The target was a CENP-V/GFA domain-containing protein from Rhodobacterales, with this sequence: MSHTGHCLCGAIGFAFDGPVTWVLHCHCESCRRATASPMTTFVSVPDAQLAWSGATPAAFASSPGVTRGFCPTCGSPLFYRNDSLPGETHLYVALLDDPGAFTPEGHDFLEERIVWMQPLPDTRTPHA

Its site spanned strands, loops and short helical stretches, mixing exposed hydrophobic side chains with serines and charged groups. The binder was a nanobody (VHH), which started as: QVQLQESGGGLEQPGGSLRLSCATSGVTSSIYRIGWYRQAPGKQRELVATFSSQVGIKYADFVEGRFTISRDNAKNTVYLQMNGLRPEDTAVYYCHATLKGPEPEGFDAYWGQGTQVTVSS

Predicted complex (target, then binder):
């Protein structure tokens, strides 16, 4: 296992080996509300690699086909899943034990960013 | 009215090649992701290759450089060139597209009907 993380209180952990599908900053209003933050950063992990440990995340169906998981003890947001993007789970990079292991490749929903928020540098591959 | 139509599947020998095509129609907004998934009998659908407007081209790890995704925007067609085929590549291959929907955190997903690829053992 190459990568691990946990919620604030440690009751819920996760692990995956990689390779990951995407690492993106997200500016959408729903992600801002789910995290109480001006943006968040996801790593997209194929479901087959992802292992949970400890307590079971609680789940909130935030929109049709969208599930957001969180720790019911400490409230930490843990994941986002969308049925329209099957087979992957989006984990918050900030929860990783080594969040520096992943370099974000770009920005999602940049048009929804808060007006005073300047985007971080774009690291997308040239094919985008 | 978005429609995706796959073609190009068939029976091949190990090491052989196939080229899959996905013709798209009815798209009136920007595509967020478009590409290919596959599903073998008794298995979950899994991503094979995709164009993403945010990150460019991505391939699943199992592709190992054997497949190439490309597109011809004049023909509204996305291709998957499959070389070095193996028996474990046997699956129904689906074209998949998502568009950003008007819903706050949603995507509108569209699937083709699938095209069978069979690689003999």
């Amino acid at each position: 296992m190459s990568h691990t993380g946990h919620c604030l209180c440690g009751a819920i952990g996760f692990a995956f080996d990689g390779p990951v599908t995407w690492v993106l900053h997200c500016h959408c209003e729903s992600c801002r509300r789910a995290t109480a933050s001006p943006m968040t950063t996801f790593v997209s992990v194929p479901d087959a690699q992802l292992a949970w440990s400890g307590a079971t995340p609680a789940a909130f169906a935030s929109s049709p086909g969208v599930t957001r998981g969180f720790c019911p003890t400490c409230g930490s947001p843990l994941f986002y899943r969308n049925d329209s993007l099957p087979g992957e789970t989006h984990l918050y990079v900030a929860l990783l034990d080594d969040p520096g292991a992943f370099t974000p490749e770009g920005h999602d929903f940049l048009e929804e960013r808060i007006v005073w928020m300047q985007p971080l540098p774009d690291t997308r591959t040239p094919h985008a | 009215q978005v429609q995706l139509q796959e073609s190009g599947g068939g029976l091949e020998q190990p090491g052989g090649s196939l080229r899959l095509s996905c013709a798209t129609s009815g798209v009136t907004s920007s595509i967020y992701r478009i590409g290919w998934y596959r599903q073998a009998p008794g298995k979950q659908r899994e991503l094979v290759a995709t164009f993403s407007s945010q990150v460019g081209i991505k391939y699943a790890d199992f592709v190992e450089g054997r497949f190439t995704i490309s597109r011809d925007n004049a023909k509204n067609t996305v291709y998957l060139q499959m070389n070095g085929l193996r028996p474990e590549d046997t699956a129904v291959y689906y074209c998949h597209a998502t568009l950003k929907g008007p819903e706050p955190e949603g995507f509108d997903a569209y699937w083709g009907q699938g095209t069978q690829v069979t690689v003999s053992s």

Residues are numbered sequentially along each chain, not by an antibody scheme. Every structure was predicted and every binding outcome inferred from those predictions, with nothing measured.

At the start, the nanobody's CDR1 and CDR2 loops lay against target Trp22, Leu24 and Asp108, while CDR3 reached target Arg68, Ser84 and Phe109. Each candidate was built on the best design so far, called the template, and compared with it.

The first candidate combined Q54R and E105Q, and predicted affinity fell. Binder Glu105 had formed a salt bridge with target Arg68 and hydrogen bonds with Ser62 and Ser63. The neutral glutamine lost these and lay against target Cys28 and Ser30. Binder Arg54 gained a salt bridge with target Asp108, so the missing carboxylate seemed the likelier cause, although neither substitution was tested alone.

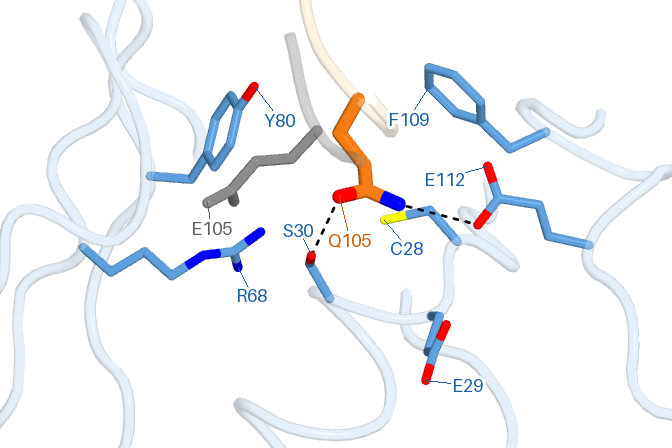
E105Q near target Ser30, Arg68 and Tyr80, with the old side chain in gray, the new one in orange and target residues in blue. In every panel, a dashed line is a polar contact in that particular model; only those that persist from model to model count as bonds in the text.

E103G with F107L outperformed the template in silico, and both substitutions were carried forward. Binder Glu103 had only grazed target Pro64, and glycine made no lasting contact. Binder Leu107 kept the backbone hydrogen bond to target Ser84 and the packing against Leu85, but no longer reached Phe109. These contacts did not explain the gain; glycine may have let CDR3 bend more comfortably.

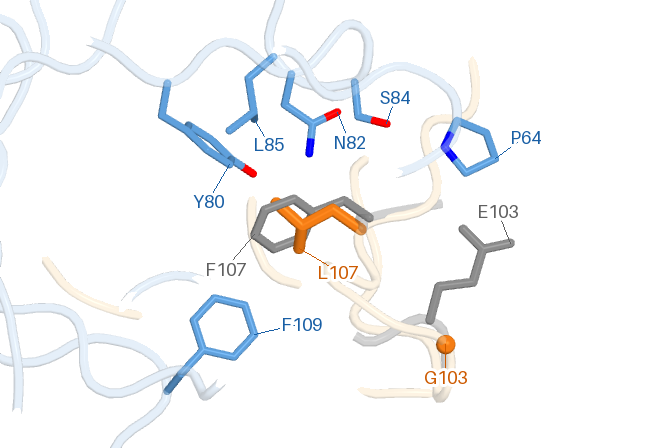
F107L and E103G, with target Pro64, Ser84, Leu85 and Phe109.

With P104Y alone, computed binding went up. The binder's proline had merely brushed target Ser63, whereas tyrosine settled among target Cys26, Cys28, Cys31, Phe42, Tyr80 and Phe109. It also packed against and hydrogen-bonded to target Asp108, and made backbone hydrogen bonds with Tyr80 and Asn82. An aromatic ring with a polar tip plausibly suited this pocket of sulfur atoms and rings bordered by an acid. Next door, the backbone of binder Gly103 gained a hydrogen bond to target Glu112. This candidate became the template.

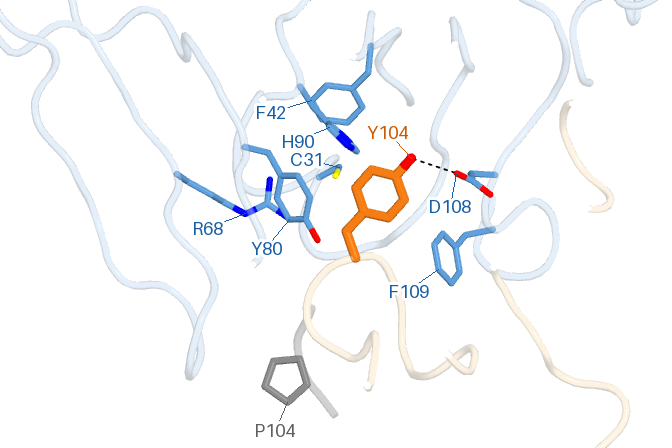
P104Y among target Cys31, Phe42, Tyr80 and Asp108, with the old binder laid onto the new pose.

The pair P102R and L107F was computed to be favorable. Binder Pro102 had made only glancing contact with target Glu112, while arginine formed a salt bridge with target Glu29. Restoring binder Phe107 recovered the packing against target Phe109. Either the charge pair or the contact between rings could have supplied the gain, and both substitutions entered the template.

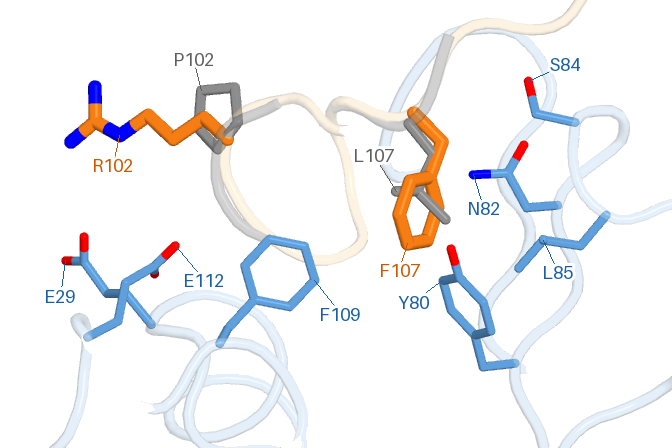
L107F and P102R, with target Glu29, Leu85, Phe109 and Glu112.

Predicted affinity was far lower for G103I with Y104P. Proline gave up the whole network of binder Tyr104 and only skimmed target Ser63, while isoleucine lost the backbone hydrogen bond that binder Gly103 had made to target Glu112. Emptying the pocket was a likely cost, but this candidate could not separate it from the cost of replacing glycine.

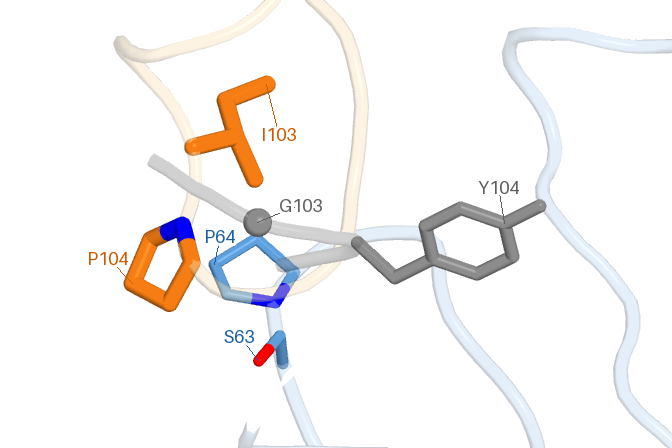
Y104P and G103I near target Ser63 and Pro64, with the old binder laid onto the new pose.

When Y104P was paired with A109S, computed binding went down sharply. Binder Ser109 rested against target Ser84 just as alanine had. Binder Pro104 made a backbone hydrogen bond to target Ser30 but left the pocket, and the neighboring links from binder Arg102 to target Glu29 and from binder Gly103 to target Glu112 disappeared. This suggested that the tyrosine also held the surrounding loop in place.

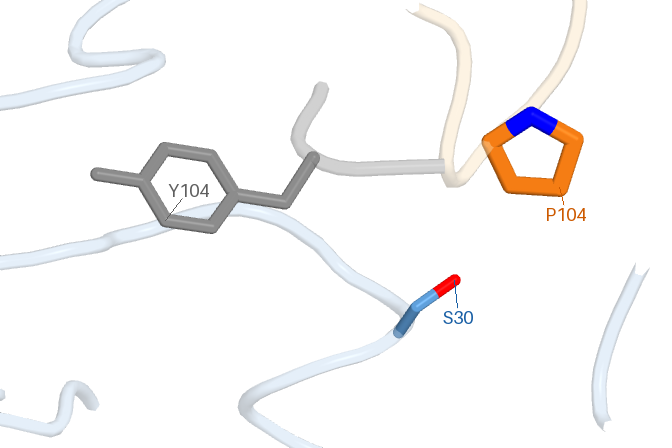
Y104P beside target Ser30, with the old binder superimposed on the new pose.

A candidate carrying G101F and G103R underperformed in silico by a wide margin. Binder Gly101 had lightly touched target Phe109, and the phenylalanine replacing it found no stable partner. Binder Arg103 lost the backbone hydrogen bond to target Glu112, making only faint contact with that residue, Cys28, Ser30 and Phe109. Both substitutions added bulk for little return and may have restricted the shapes available to the loop.

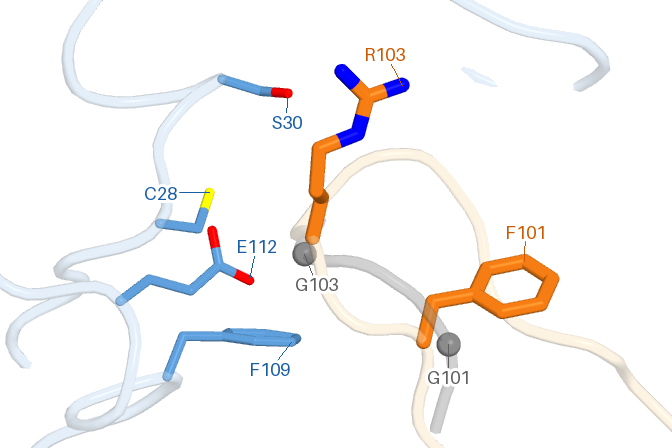
G103R and G101F, with target Cys28, Ser30, Phe109 and Glu112.

R33M together with S53L was computed to be unfavorable. In CDR1, binder Arg33 had lain against target Trp22 and formed a salt bridge with Glu88. Methionine, long but uncharged, only grazed target Trp22 and Leu85. Binder position 53 in CDR2 had no persistent contact as either serine or leucine, which made the loss of arginine the more plausible explanation.

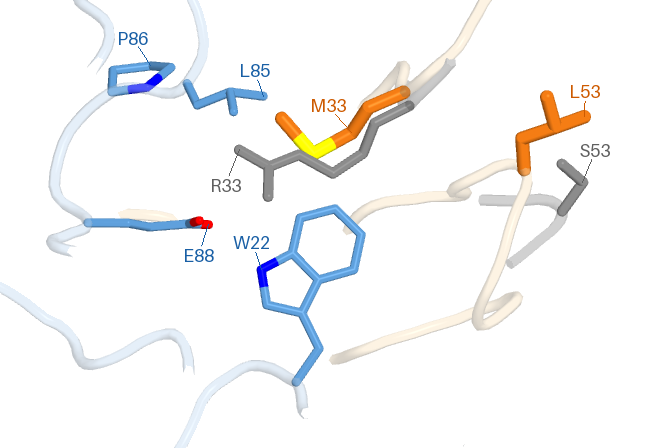
R33M and S53L, with target Trp22, Leu85 and Glu88.

Q54D and E105D came next, and predicted affinity fell. Binder Asp105 retained the glutamate's salt bridge with target Arg68 and its hydrogen bonds to Ser62 and Ser63. Binder Asp54, however, traded glutamine's packing against target Leu24 for a place beside target Asp108. Repulsion between those acids was a reasonable suspect, though a penalty for shortening binder residue 105 could not be excluded.

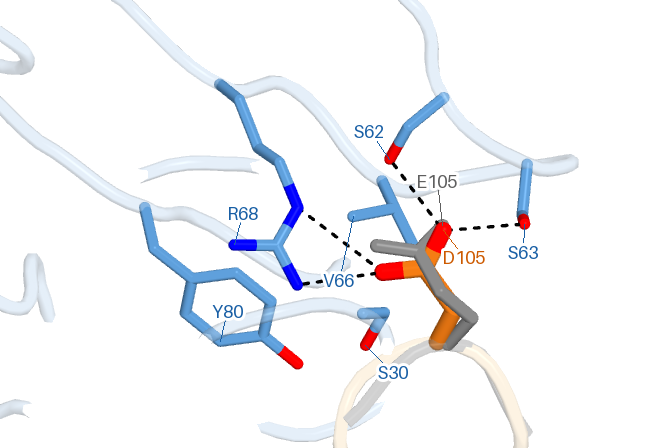
E105D, with target Ser30, Ser62, Ser63 and Arg68.

Computed binding went down with R33Y and K100F. Binder Tyr33 hydrogen-bonded to target Trp22 and Glu88, but could not reproduce arginine's salt bridge. Binder Phe100 kept lysine's packing against target Phe109 while losing its salt bridge with Glu111. The bridge from binder Lys58 to the target's own Glu105 also vanished. Neutral rings appeared to be poor replacements for positive charges facing this acidic surface.

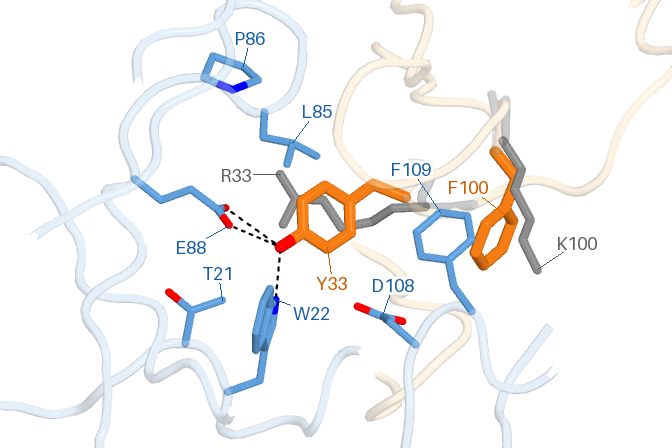
R33Y and K100F, with target Trp22, Glu88 and Phe109.

The combination of Q54S and Y104P was computed to be strongly unfavorable. Binder Ser54 preserved the contact with target Leu24 and added a hydrogen bond to Asp108, which looked harmless. Binder Pro104 only brushed target Ser30 and Ser63, and binder Arg102 again lost its bridge to target Glu29. The vacated tyrosine pocket most probably accounted for the drop.

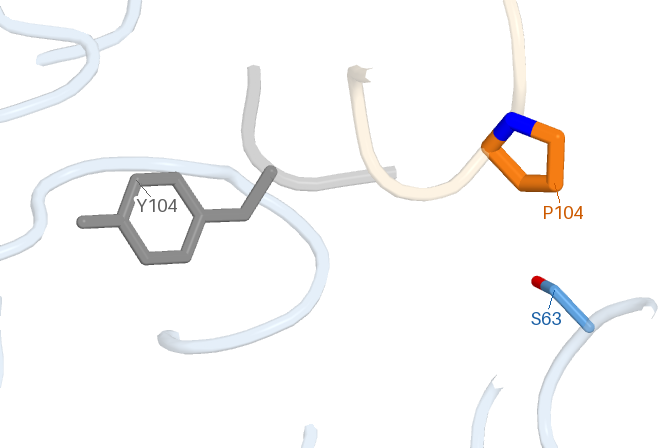
Y104P near target Ser63, with the old binder laid onto the new pose.

For G103E with Y104P, predicted affinity fell steeply. These substitutions restored the starting residues at both positions. Binder Glu103 held no steady contact in place of glycine's bond to target Glu112, and binder Pro104 made just marginal contact with target Cys28, Ser30 and Glu112. The binder still carried Arg102, which evidently could not make up for the missing glycine and tyrosine.

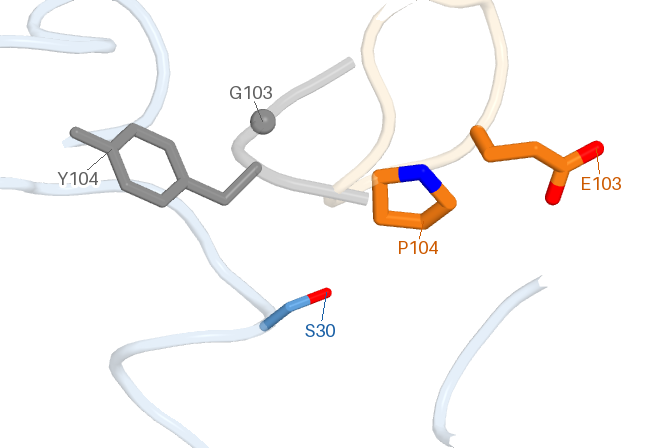
Y104P and G103E near target Ser30, with the old binder superimposed on the new pose.

G103I on its own greatly underperformed the template in silico. Isoleucine exchanged the backbone hydrogen bond to target Glu112 for others to Tyr80 and Asn82, and packed against Phe109. Farther away, binder Tyr32 lost target Leu85, binder His96 lost target Pro86, and His96 replaced binder Thr98 as a partner for the backbone of target Ser84. The contacts alone did not explain so large a loss. Still, this candidate showed that position 103 mattered even with tyrosine beside it, perhaps because the loop needed a backbone geometry that glycine adopts most easily.

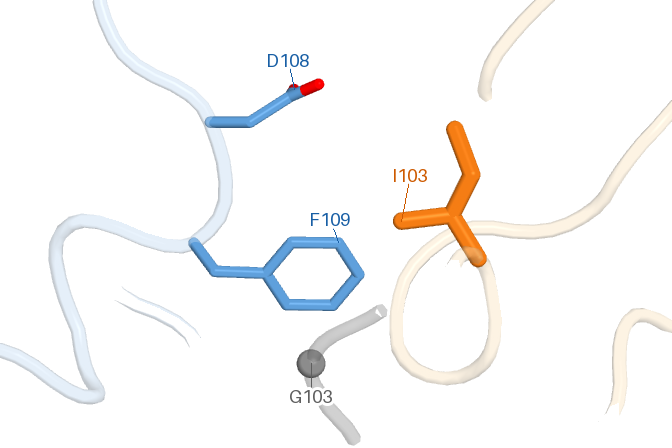
G103I, with target Asp108 and Phe109.

Predicted affinity was lower with the single substitution R33Y. Tyrosine again hydrogen-bonded to target Trp22 and Glu88 and packed against Leu85 and Glu88, replacing arginine's salt bridge and its packing against the tryptophan. Because binder Lys100 was unchanged, the loss could be assigned to position 33. Together with the methionine result, it suggested that this spot preferred a positive group able to lie against a ring while pairing with an acid.

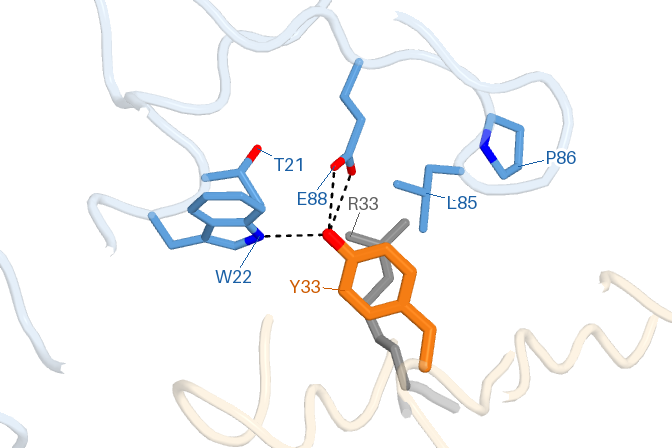
R33Y, with target Trp22, Leu85 and Glu88.

V55Y left computed binding essentially unchanged, and the template was retained. In CDR2, binder Val55 had touched target Trp22, Leu24 and Glu105, while tyrosine kept only Trp22. Elsewhere, binder Arg33 picked up target Leu85, and binder Phe107 lost its backbone hydrogen bond to target Ser84. The position seemed to tolerate a larger side chain without benefiting from it.

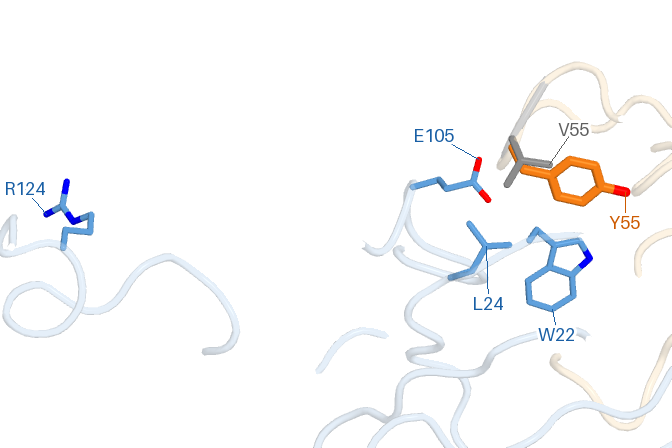
V55Y, with target Trp22, Leu24 and Glu105.

T50L combined with G56Y was computed to be unfavorable. Neither original CDR2 residue had held a steady contact in the template. Binder Leu50 scarcely reached target Trp22, while binder Tyr56 packed against Trp22 and Pro126. Meanwhile, binder Gln54 lost target Leu24, and binder Val55 lost both Trp22 and Leu24. The added bulk may have displaced existing packing, though the effects of the two substitutions were not separated.

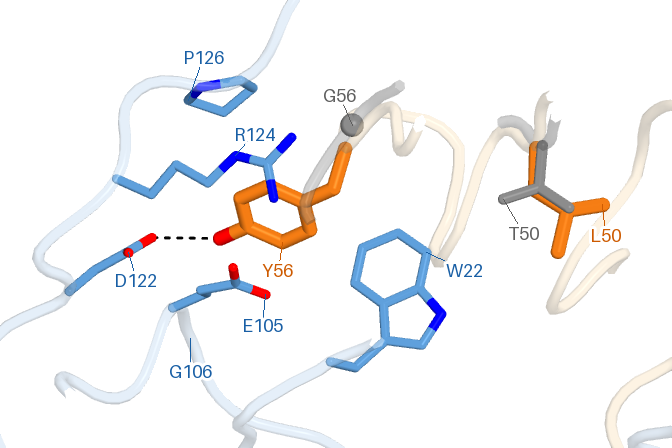
G56Y and T50L, with target Trp22, Glu105 and Pro126.

The best design overall was the template established by P102R and L107F. It differed from the start by P102R, E103G and P104Y, since position 107 had returned to phenylalanine. Its predicted affinity was far higher than that of the starting nanobody, and its interface was modelled with confidence. Its sequence was: QVQLQESGGGLEQPGGSLRLSCATSGVTSSIYRIGWYRQAPGKQRELVATFSSQVGIKYADFVEGRFTISRDNAKNTVYLQMNGLRPEDTAVYYCHATLKGRGYEGFDAYWGQGTQVTVSS

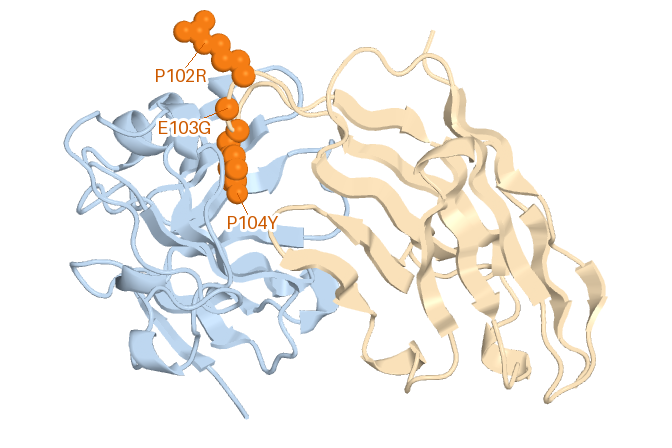
The whole final complex, with the target in pale blue, the binder in pale orange and the side chains that differ from the start as orange spheres.

Above all, the predictions favored a CDR3 with tyrosine at position 104, filling the target's cysteine-lined aromatic pocket and hydrogen-bonding to target Asp108, preceded by glycine at 103. Single substitutions supported both choices, as well as arginine at binder position 33, against target Trp22 and Glu88. Paired substitutions gave less certain support for an acid at binder 105 facing target Arg68, positive side chains at binder 100 and 102 facing target Glu111 and Glu29, and phenylalanine at binder 107 against target Leu85 and Phe109. Binder position 55 accepted either valine or tyrosine.

The predictions weighed most heavily against proline at binder position 104 and against replacing Gly103. They also disfavored neutral replacements for binder Arg33 and, more tentatively, removing the charge at binder 100 or 105, placing an acid at binder 54 beside target Asp108, and adding bulk at binder 50 and 56 together.